# Substitutions in a minibinder against a GyrI-like protein

The starting design was a 63-residue minibinder modelled against a GyrI-like domain-containing protein from Gemmatimonas sp. Its third helix formed most of the interface, with support from the other two. All structures and changes in binding were computational predictions, and none was checked by measurement.

Target sequence: MTDPRFEPCSAMLLAGIRCHHDLQAAPQQVPAQWEAFHATPLRQTQAVTYGVTCSFDAATQRLEYMCAVEVSSFDEVPEGTGRLRVPDMLCAVFPHVGPPHDIPATWGRAMHWLASNGRWEDAHMPNFERYDERMQCEIWLPVRESRVQG

Starting binder: MSEEEEDVEKLFELTELIIKFWKDAEIFEELVEEFLEIIKRRGKDNVYSLPLISLLIYKPRAQ

Modelled complex:
């Protein structure tokens, strides 16, 4: 298991398509959400895109997911556009190597590292997948140094 | 090993198994159910749900 790099993530304003899904429908609905987002004029303003799990409730199996680009202001986005403020964060960053369908394995390694590293814990801030202009994916996991009480 | 660490090890194993057996609908459903049972114990918005959510988002369409 390779240790991640650590990056400060400056606060961002994200805009795009943000909607709820039933988990059982997510395999069809989330790809359709990305297709719809890629067709928007907003998507064309940035090379980098973000995939954000905004919330998930395992008991109700409800997922809130966002496809987004960064904007400089919410004043310039169309009414009804999905919005998310990402605060200043420190992130553990896990680059994905391999085909896109293996991205879940990279999440698995990230979560395994988080549980086992001993020093860093979940910061409870928005985590995301970041896709660059070549469609290379990185997982950005907000972390904070664990408090040591013993 | 803490109960949380044991759960996360199992979730990591389940993630690998689901990827390996994603084309077998019965095995896939059984593994996803097991994953969900574990993350329900961890509560809402727990970060350990993300491998499963990613699996569902990136599930390849069958040929």
């Amino acid at each position: 298991m390779t240790d991640p790099r650590f990056e400060p993530c400056s606060a961002m304003l994200l805009a795009g398509i943000r909607c709820h899904h039933d988990l059982q429908a997510a395999p069809q609905q989330v790809p359709a959400q990305w297709e719809a987002f890629h067709a928007t004029p907003l998507r064309q303003t940035q090379a980098v895109t973000y995939g954000v799990t905004c919330s998930f409730d395992a008991a109700t199996q409800r997922l809130e997911y966002m496809c987004a680009v960064e904007v400089s202001s919410f004043d310039e986005v169309p009414e009804g556009t999905g919005r998310l403020r990402v605060p200043d964060m420190l992130c553990a960053v896990f680059p994905h190597v391999g085909p896109p369908h293996d991205i879940p394995a990279t999440w698995g390694r990230a979560m395994h590292w988080l549980a086992s590293n001993g020093r860093w814990e979940d910061a409870h801030m928005p985590n995301f997948e970041r896709y660059d202009e070549r469609m290379q994916c990185e997982i950005w996991l907000p972390v904070r140094e664990s408090r040591v009480q013993g | 090993m803490s109960e949380e660490e044991e759960d996360v090890e199992k979730l990591f194993e389940l993630t690998e198994l689901i990827i390996k057996f994603w084309k077998d609908a019965e095995i896939f459903e059984e593994l996803v159910e097991e994953f969900l049972e574990i993350i329900k114990r961890r509560g809402k918005d727990n970060v350990y749900s993300l491998p499963l959510i990613s699996l569902l988002i990136y599930k390849p369409r069958a040929q």

Along helix 3, binder L50, P51 and S54 lay against target W107, while binder Y58 hydrogen-bonded to target E129 and Y131. Helix 1 placed F12 against target G108 and H112, and helix 2 placed L36 against target L23 and F56. Below, residues belong to the binder unless labelled as the target's, and the parent is the best design at the time of each trial.

## Trial 1: F12N+V47Y+P51M+Y58F

Binding was evaluated for F12N+V47Y+P51M+Y58F, which was predicted to hurt it severely. No reliable pose emerged. Y58F removed the hydroxyl available to target E129 and Y131, and F12N removed an interface ring, but no single cause could be isolated.

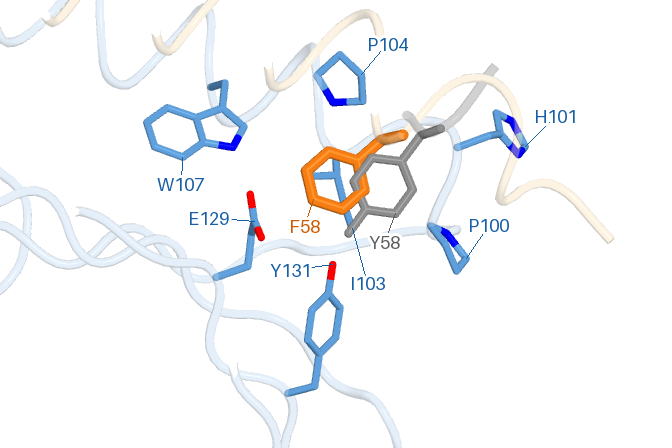
Y58F near target E129 and Y131, with the old side chain gray, the new one orange and target residues blue. The close-ups each come from a single predicted structure, whose polar contacts are dashed; the text goes by what most predictions agree on, which may be fewer bonds.

## Trial 2: F12Y+E16M

The F12Y+E16M variant had predicted binding on par with the parent's and was not kept. Y12 preserved packing on target G108 and H112 and added target R109, while M16 reached target A105. Contacts lost by V47 and Y48 may have offset these gains.

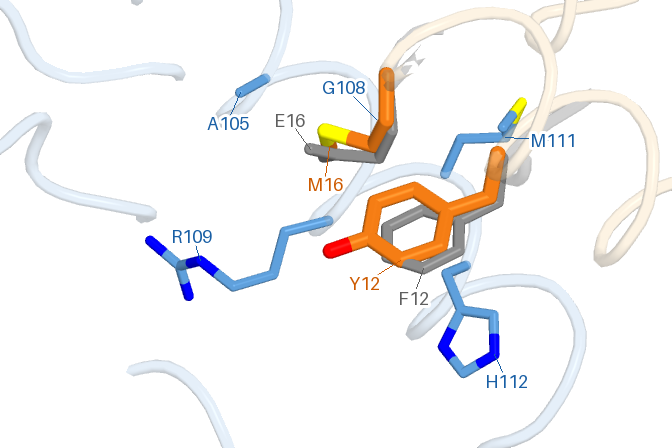
F12Y+E16M beside target A105, G108, R109 and H112.

## Trial 3: E5I+L56Q

E5I+L56Q greatly impaired modelled binding. I5 only grazed target A115. Q56 left target L23 and lay against target A26, P27 and V30, a nonpolar patch that probably suited an amide poorly.

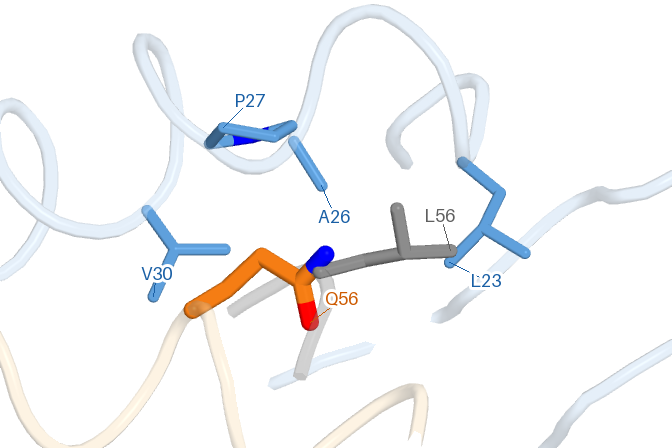
L56Q near target L23, A26, P27 and V30, with the old binder laid onto the new pose.

## Trial 4: E5F+D45E+S54L+P60H

For E5F+D45E+S54L+P60H, predicted binding was sharply down. In the parent, loop residue D45 hydrogen-bonded to the backbone of target F56, and S54 rested on target P104 and W107. The variant had no dependable pose, so contacts could not explain the loss.

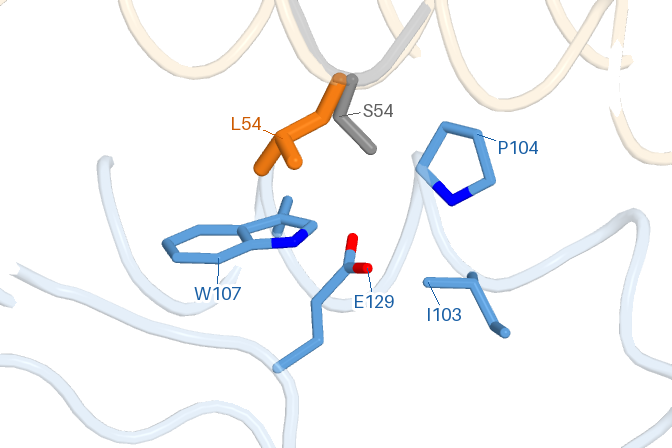
S54L beside target P104, W107 and E129.

## Trial 5: E33N+L50Q+L56V+Y58H

Evaluation of E33N+L50Q+L56V+Y58H showed that it helped predicted binding, and it became the parent. Q50 stayed against target W107 and replaced packing on target T53 with a hydrogen bond. V56 remained nonpolar against target L23, A26 and P27. H58 kept the hydrogen bond to target E129 but not to target Y131, and N33 made no lasting contact. The new polar pairing may have contributed, though the substitutions were not tested separately.

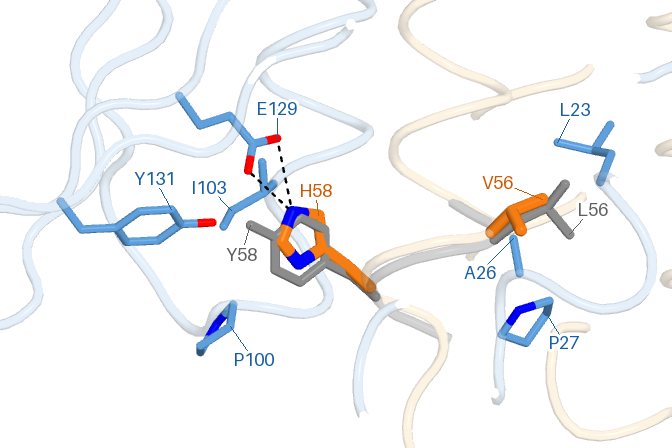
Y58H+L56V with target L23, P27, E129 and Y131.

## Trial 6: V8K+D45L+P51A

The V8K+D45L+P51A variant was predicted to bind far more weakly than the parent. L45 lost the hydrogen bonds to target F56, and K8 scarcely reached target A115. A51 only brushed target W107 and M111, suggesting that alanine was too small to fill the space proline had occupied.

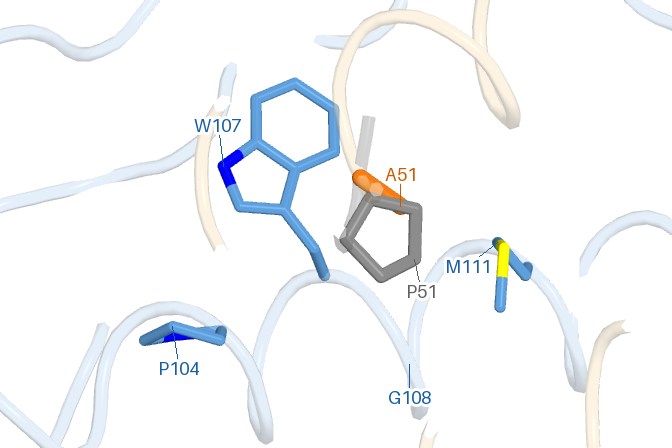
P51A beside target W107, G108 and M111.

## Trial 7: F12V+K44I+Q50L+K59F

F12V+K44I+Q50L+K59F impaired computed binding. Restoring leucine at position 50 removed the hydrogen bond to target T53, I44 lost contact with target D57, and V12 offered less surface than a ring. Packing of F59 on target P27 apparently did not compensate.

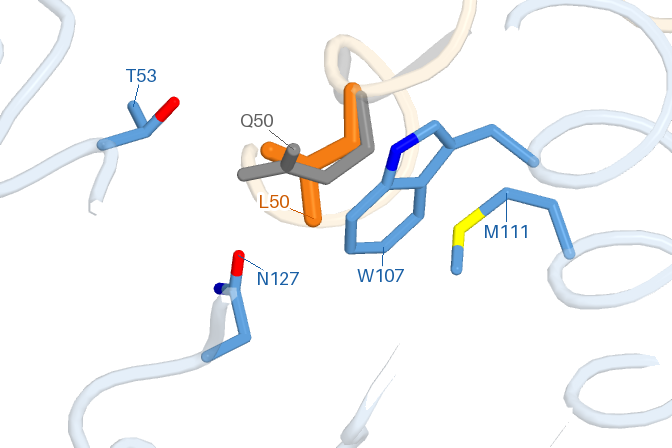
Q50L among target T53, W107 and N127.

## Trial 8: I19M+P51L+I53V

With I19M+P51L+I53V, predicted binding was up, and all three were carried forward. L51 retained proline's contacts and added target P104. Leucine plausibly filled this hydrophobic surface better, and it also generally suits a helix. V53 added target T53, while M19 stayed on target A105.

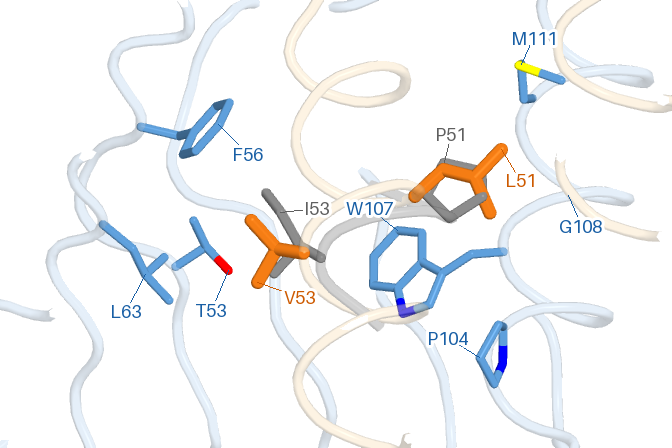
P51L+I53V against target T53, F56, P104 and W107.

## Trial 9: V47A+S54P

When evaluated, V47A+S54P hurt predicted binding. A47 gave up valine's hydrophobic contacts with target M111, L114 and L141. P54 touched the same residues as serine but may have distorted helix 3, as Q50 moved its hydrogen bond from target T53 to target N127.

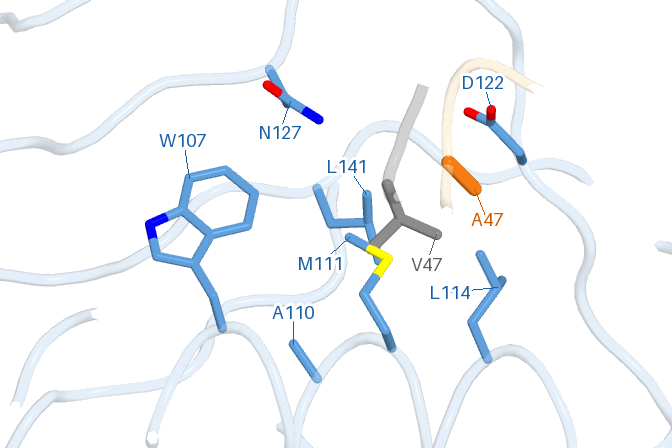
V47A near target M111, L114, D122 and L141.

## Trial 10: Q50M+S54Y+R61V

Modelled binding of the Q50M+S54Y+R61V variant was about level with that of the parent, which was retained. M50 lost the hydrogen bond to target T53, but Y54 bonded to that residue instead, possibly balancing the loss. In the terminal loop, position 61 exchanged target P31 for target P27 and Q28.

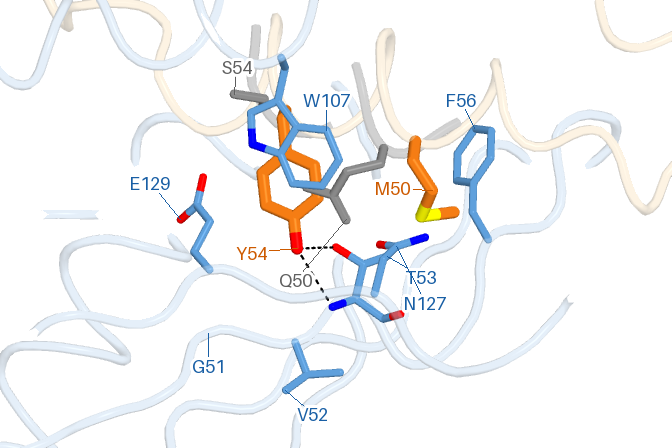
S54Y+Q50M beside target T53, W107, N127 and E129.

## Trial 11: F12S+L51R+S54F

F12S+L51R+S54F severely impaired predicted binding. S12 lost the ring's contacts with target G108, M111 and H112. R51 hydrogen-bonded to target N127 but brought a charge against target W107 and M111. These costs probably outweighed the broad packing of F54, although its bulk may also have been unfavorable.

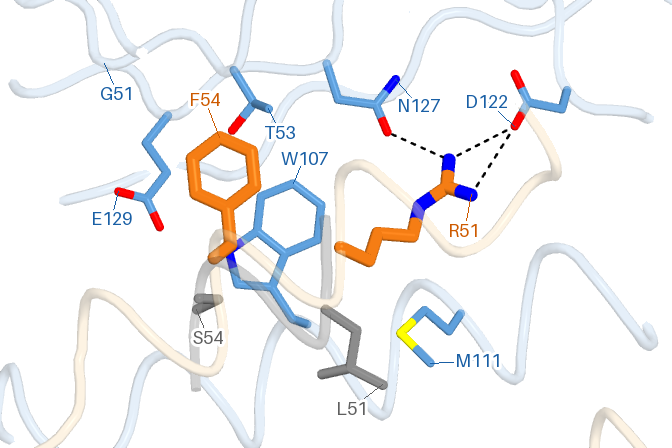
S54F+L51R among target T53, W107, M111 and N127.

## Trial 12: R42L+D45N

For R42L+D45N, computed binding was up, and this variant became the parent. By this stage D45 sat near target D122, another negative charge. Neutral N45 only brushed target H124, so relief of repulsion was a likelier explanation than new packing. Position 42 had no stable target contact before or after, and its share was unresolved.

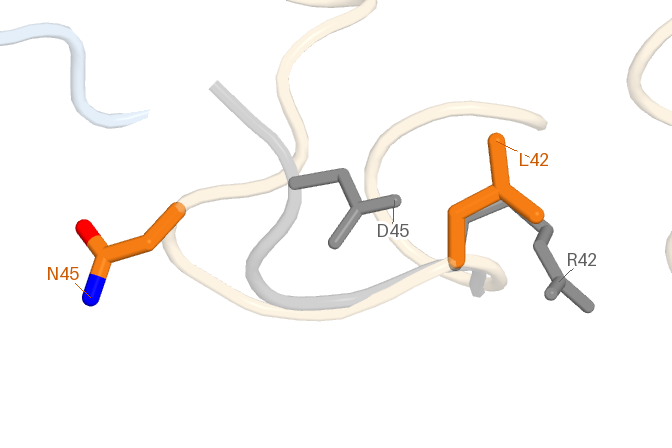
D45N+R42L with the old binder laid onto the new pose and no target residue near enough to draw.

## Trial 13: E29S+L55E

Binding was assessed for E29S+L55E, which hurt it greatly in the prediction. E55 still lay on target P104, whose nonpolar ring probably accommodated a carboxylate poorly. S29 lost a marginal contact with target Q24, and the pose shifted, taking M19 off target D102 and P104.

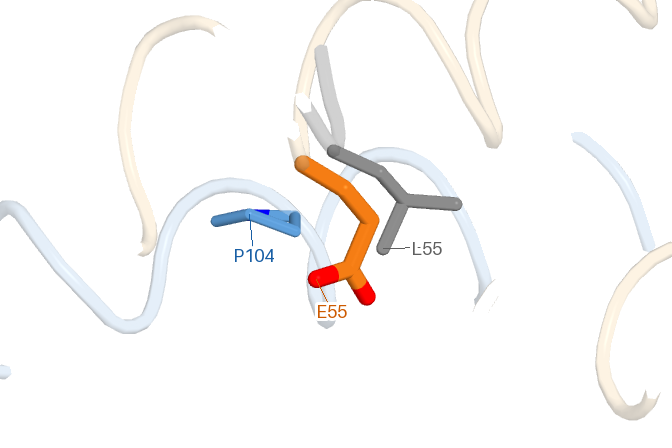
L55E beside target P104.

## Trial 14: F12A+V32A

The F12A+V32A variant was expected to bind much more weakly than the parent. A12 kept target H112 but lost target M111, while A32 gave up only a light touch on target L23. Removal of the ring seemed the likelier cause, though V32 may have supported the binder's fold.

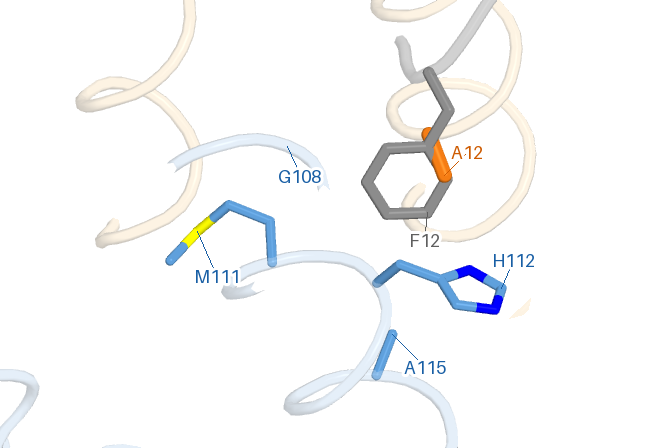
F12A near target G108, M111 and H112.

## Trial 15: I39L+N45V+L51R+H58I

I39L+N45V+L51R+H58I strongly impaired modelled binding and left no trustworthy pose to interpret. On chemistry alone, I58 could not replace histidine's hydrogen bond to target E129, and R51 introduced a charge where leucine had covered target W107.

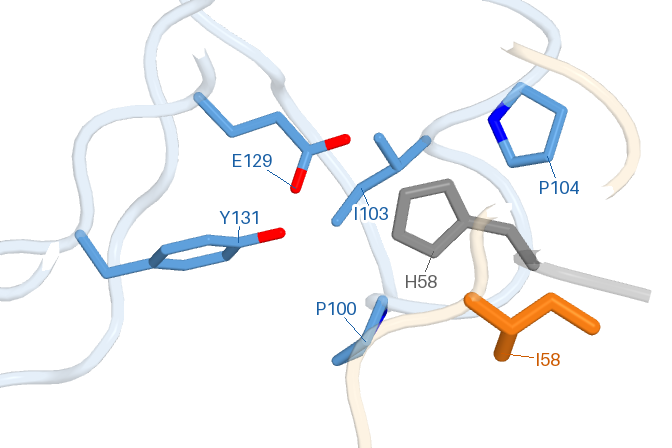
H58I beside target I103, P104 and E129.

## Trial 16: V8L+K40I+V47F

With V8L+K40I+V47F, predicted binding was steeply down. L8 and I40 kept their predecessors' contacts. F47 spread onto target W107, A110 and L141 but left target D122, and Q50 came off target M111. Crowding was possible, but the contacts did not clearly explain the decline.

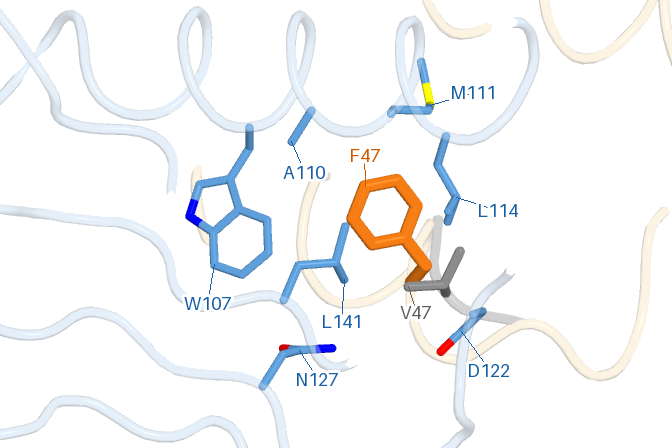
V47F among target W107, M111, L114 and L141.

## The resulting design and the target's preferences

The best design overall came from trial 12 and carried I19M+E33N+R42L+D45N+L50Q+P51L+I53V+L56V+Y58H. Its interface was modelled with confidence, and its predicted binding was far better than that of the starting design.

Final binder: MSEEEEDVEKLFELTELIMKFWKDAEIFEELVNEFLEIIKRLGKNNVYSQLLVSLVIHKPRAQ

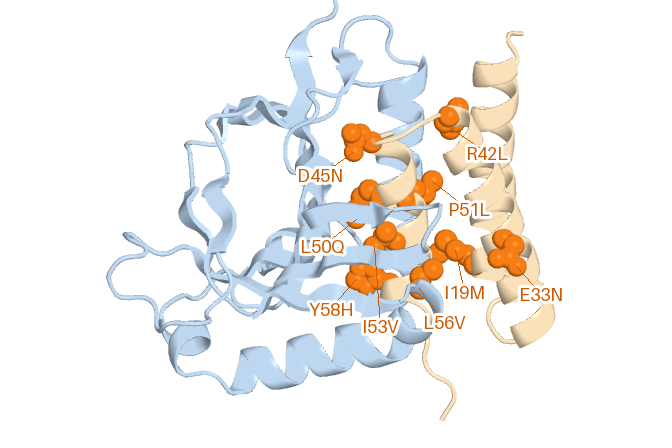
The final complex, with the target pale blue, the binder pale orange and side chains that differ from the start as orange spheres.

The predictions favored a largely hydrophobic helix 3: valine at 47 against target M111 and L114, leucine at 51 on target W107, and nonpolar residues at 53, 55, 56 and 57 against target F56, P104, P27 and V30, respectively. They also favored hydrogen-bond partners for target T53 and E129, supplied by Q50 and H58. Outside that helix, they favored an aromatic ring at 12, nonpolar support at 19 and 36, and a neutral polar residue at 45.

Variants with a small residue at 12, a charge at 51 or 55, glutamine at 56, proline at 54, or alanine or an aromatic at 47 were all disfavored, and broader contact alone did not ensure better predicted binding. Because every trial combined substitutions, these preferences remained inferences.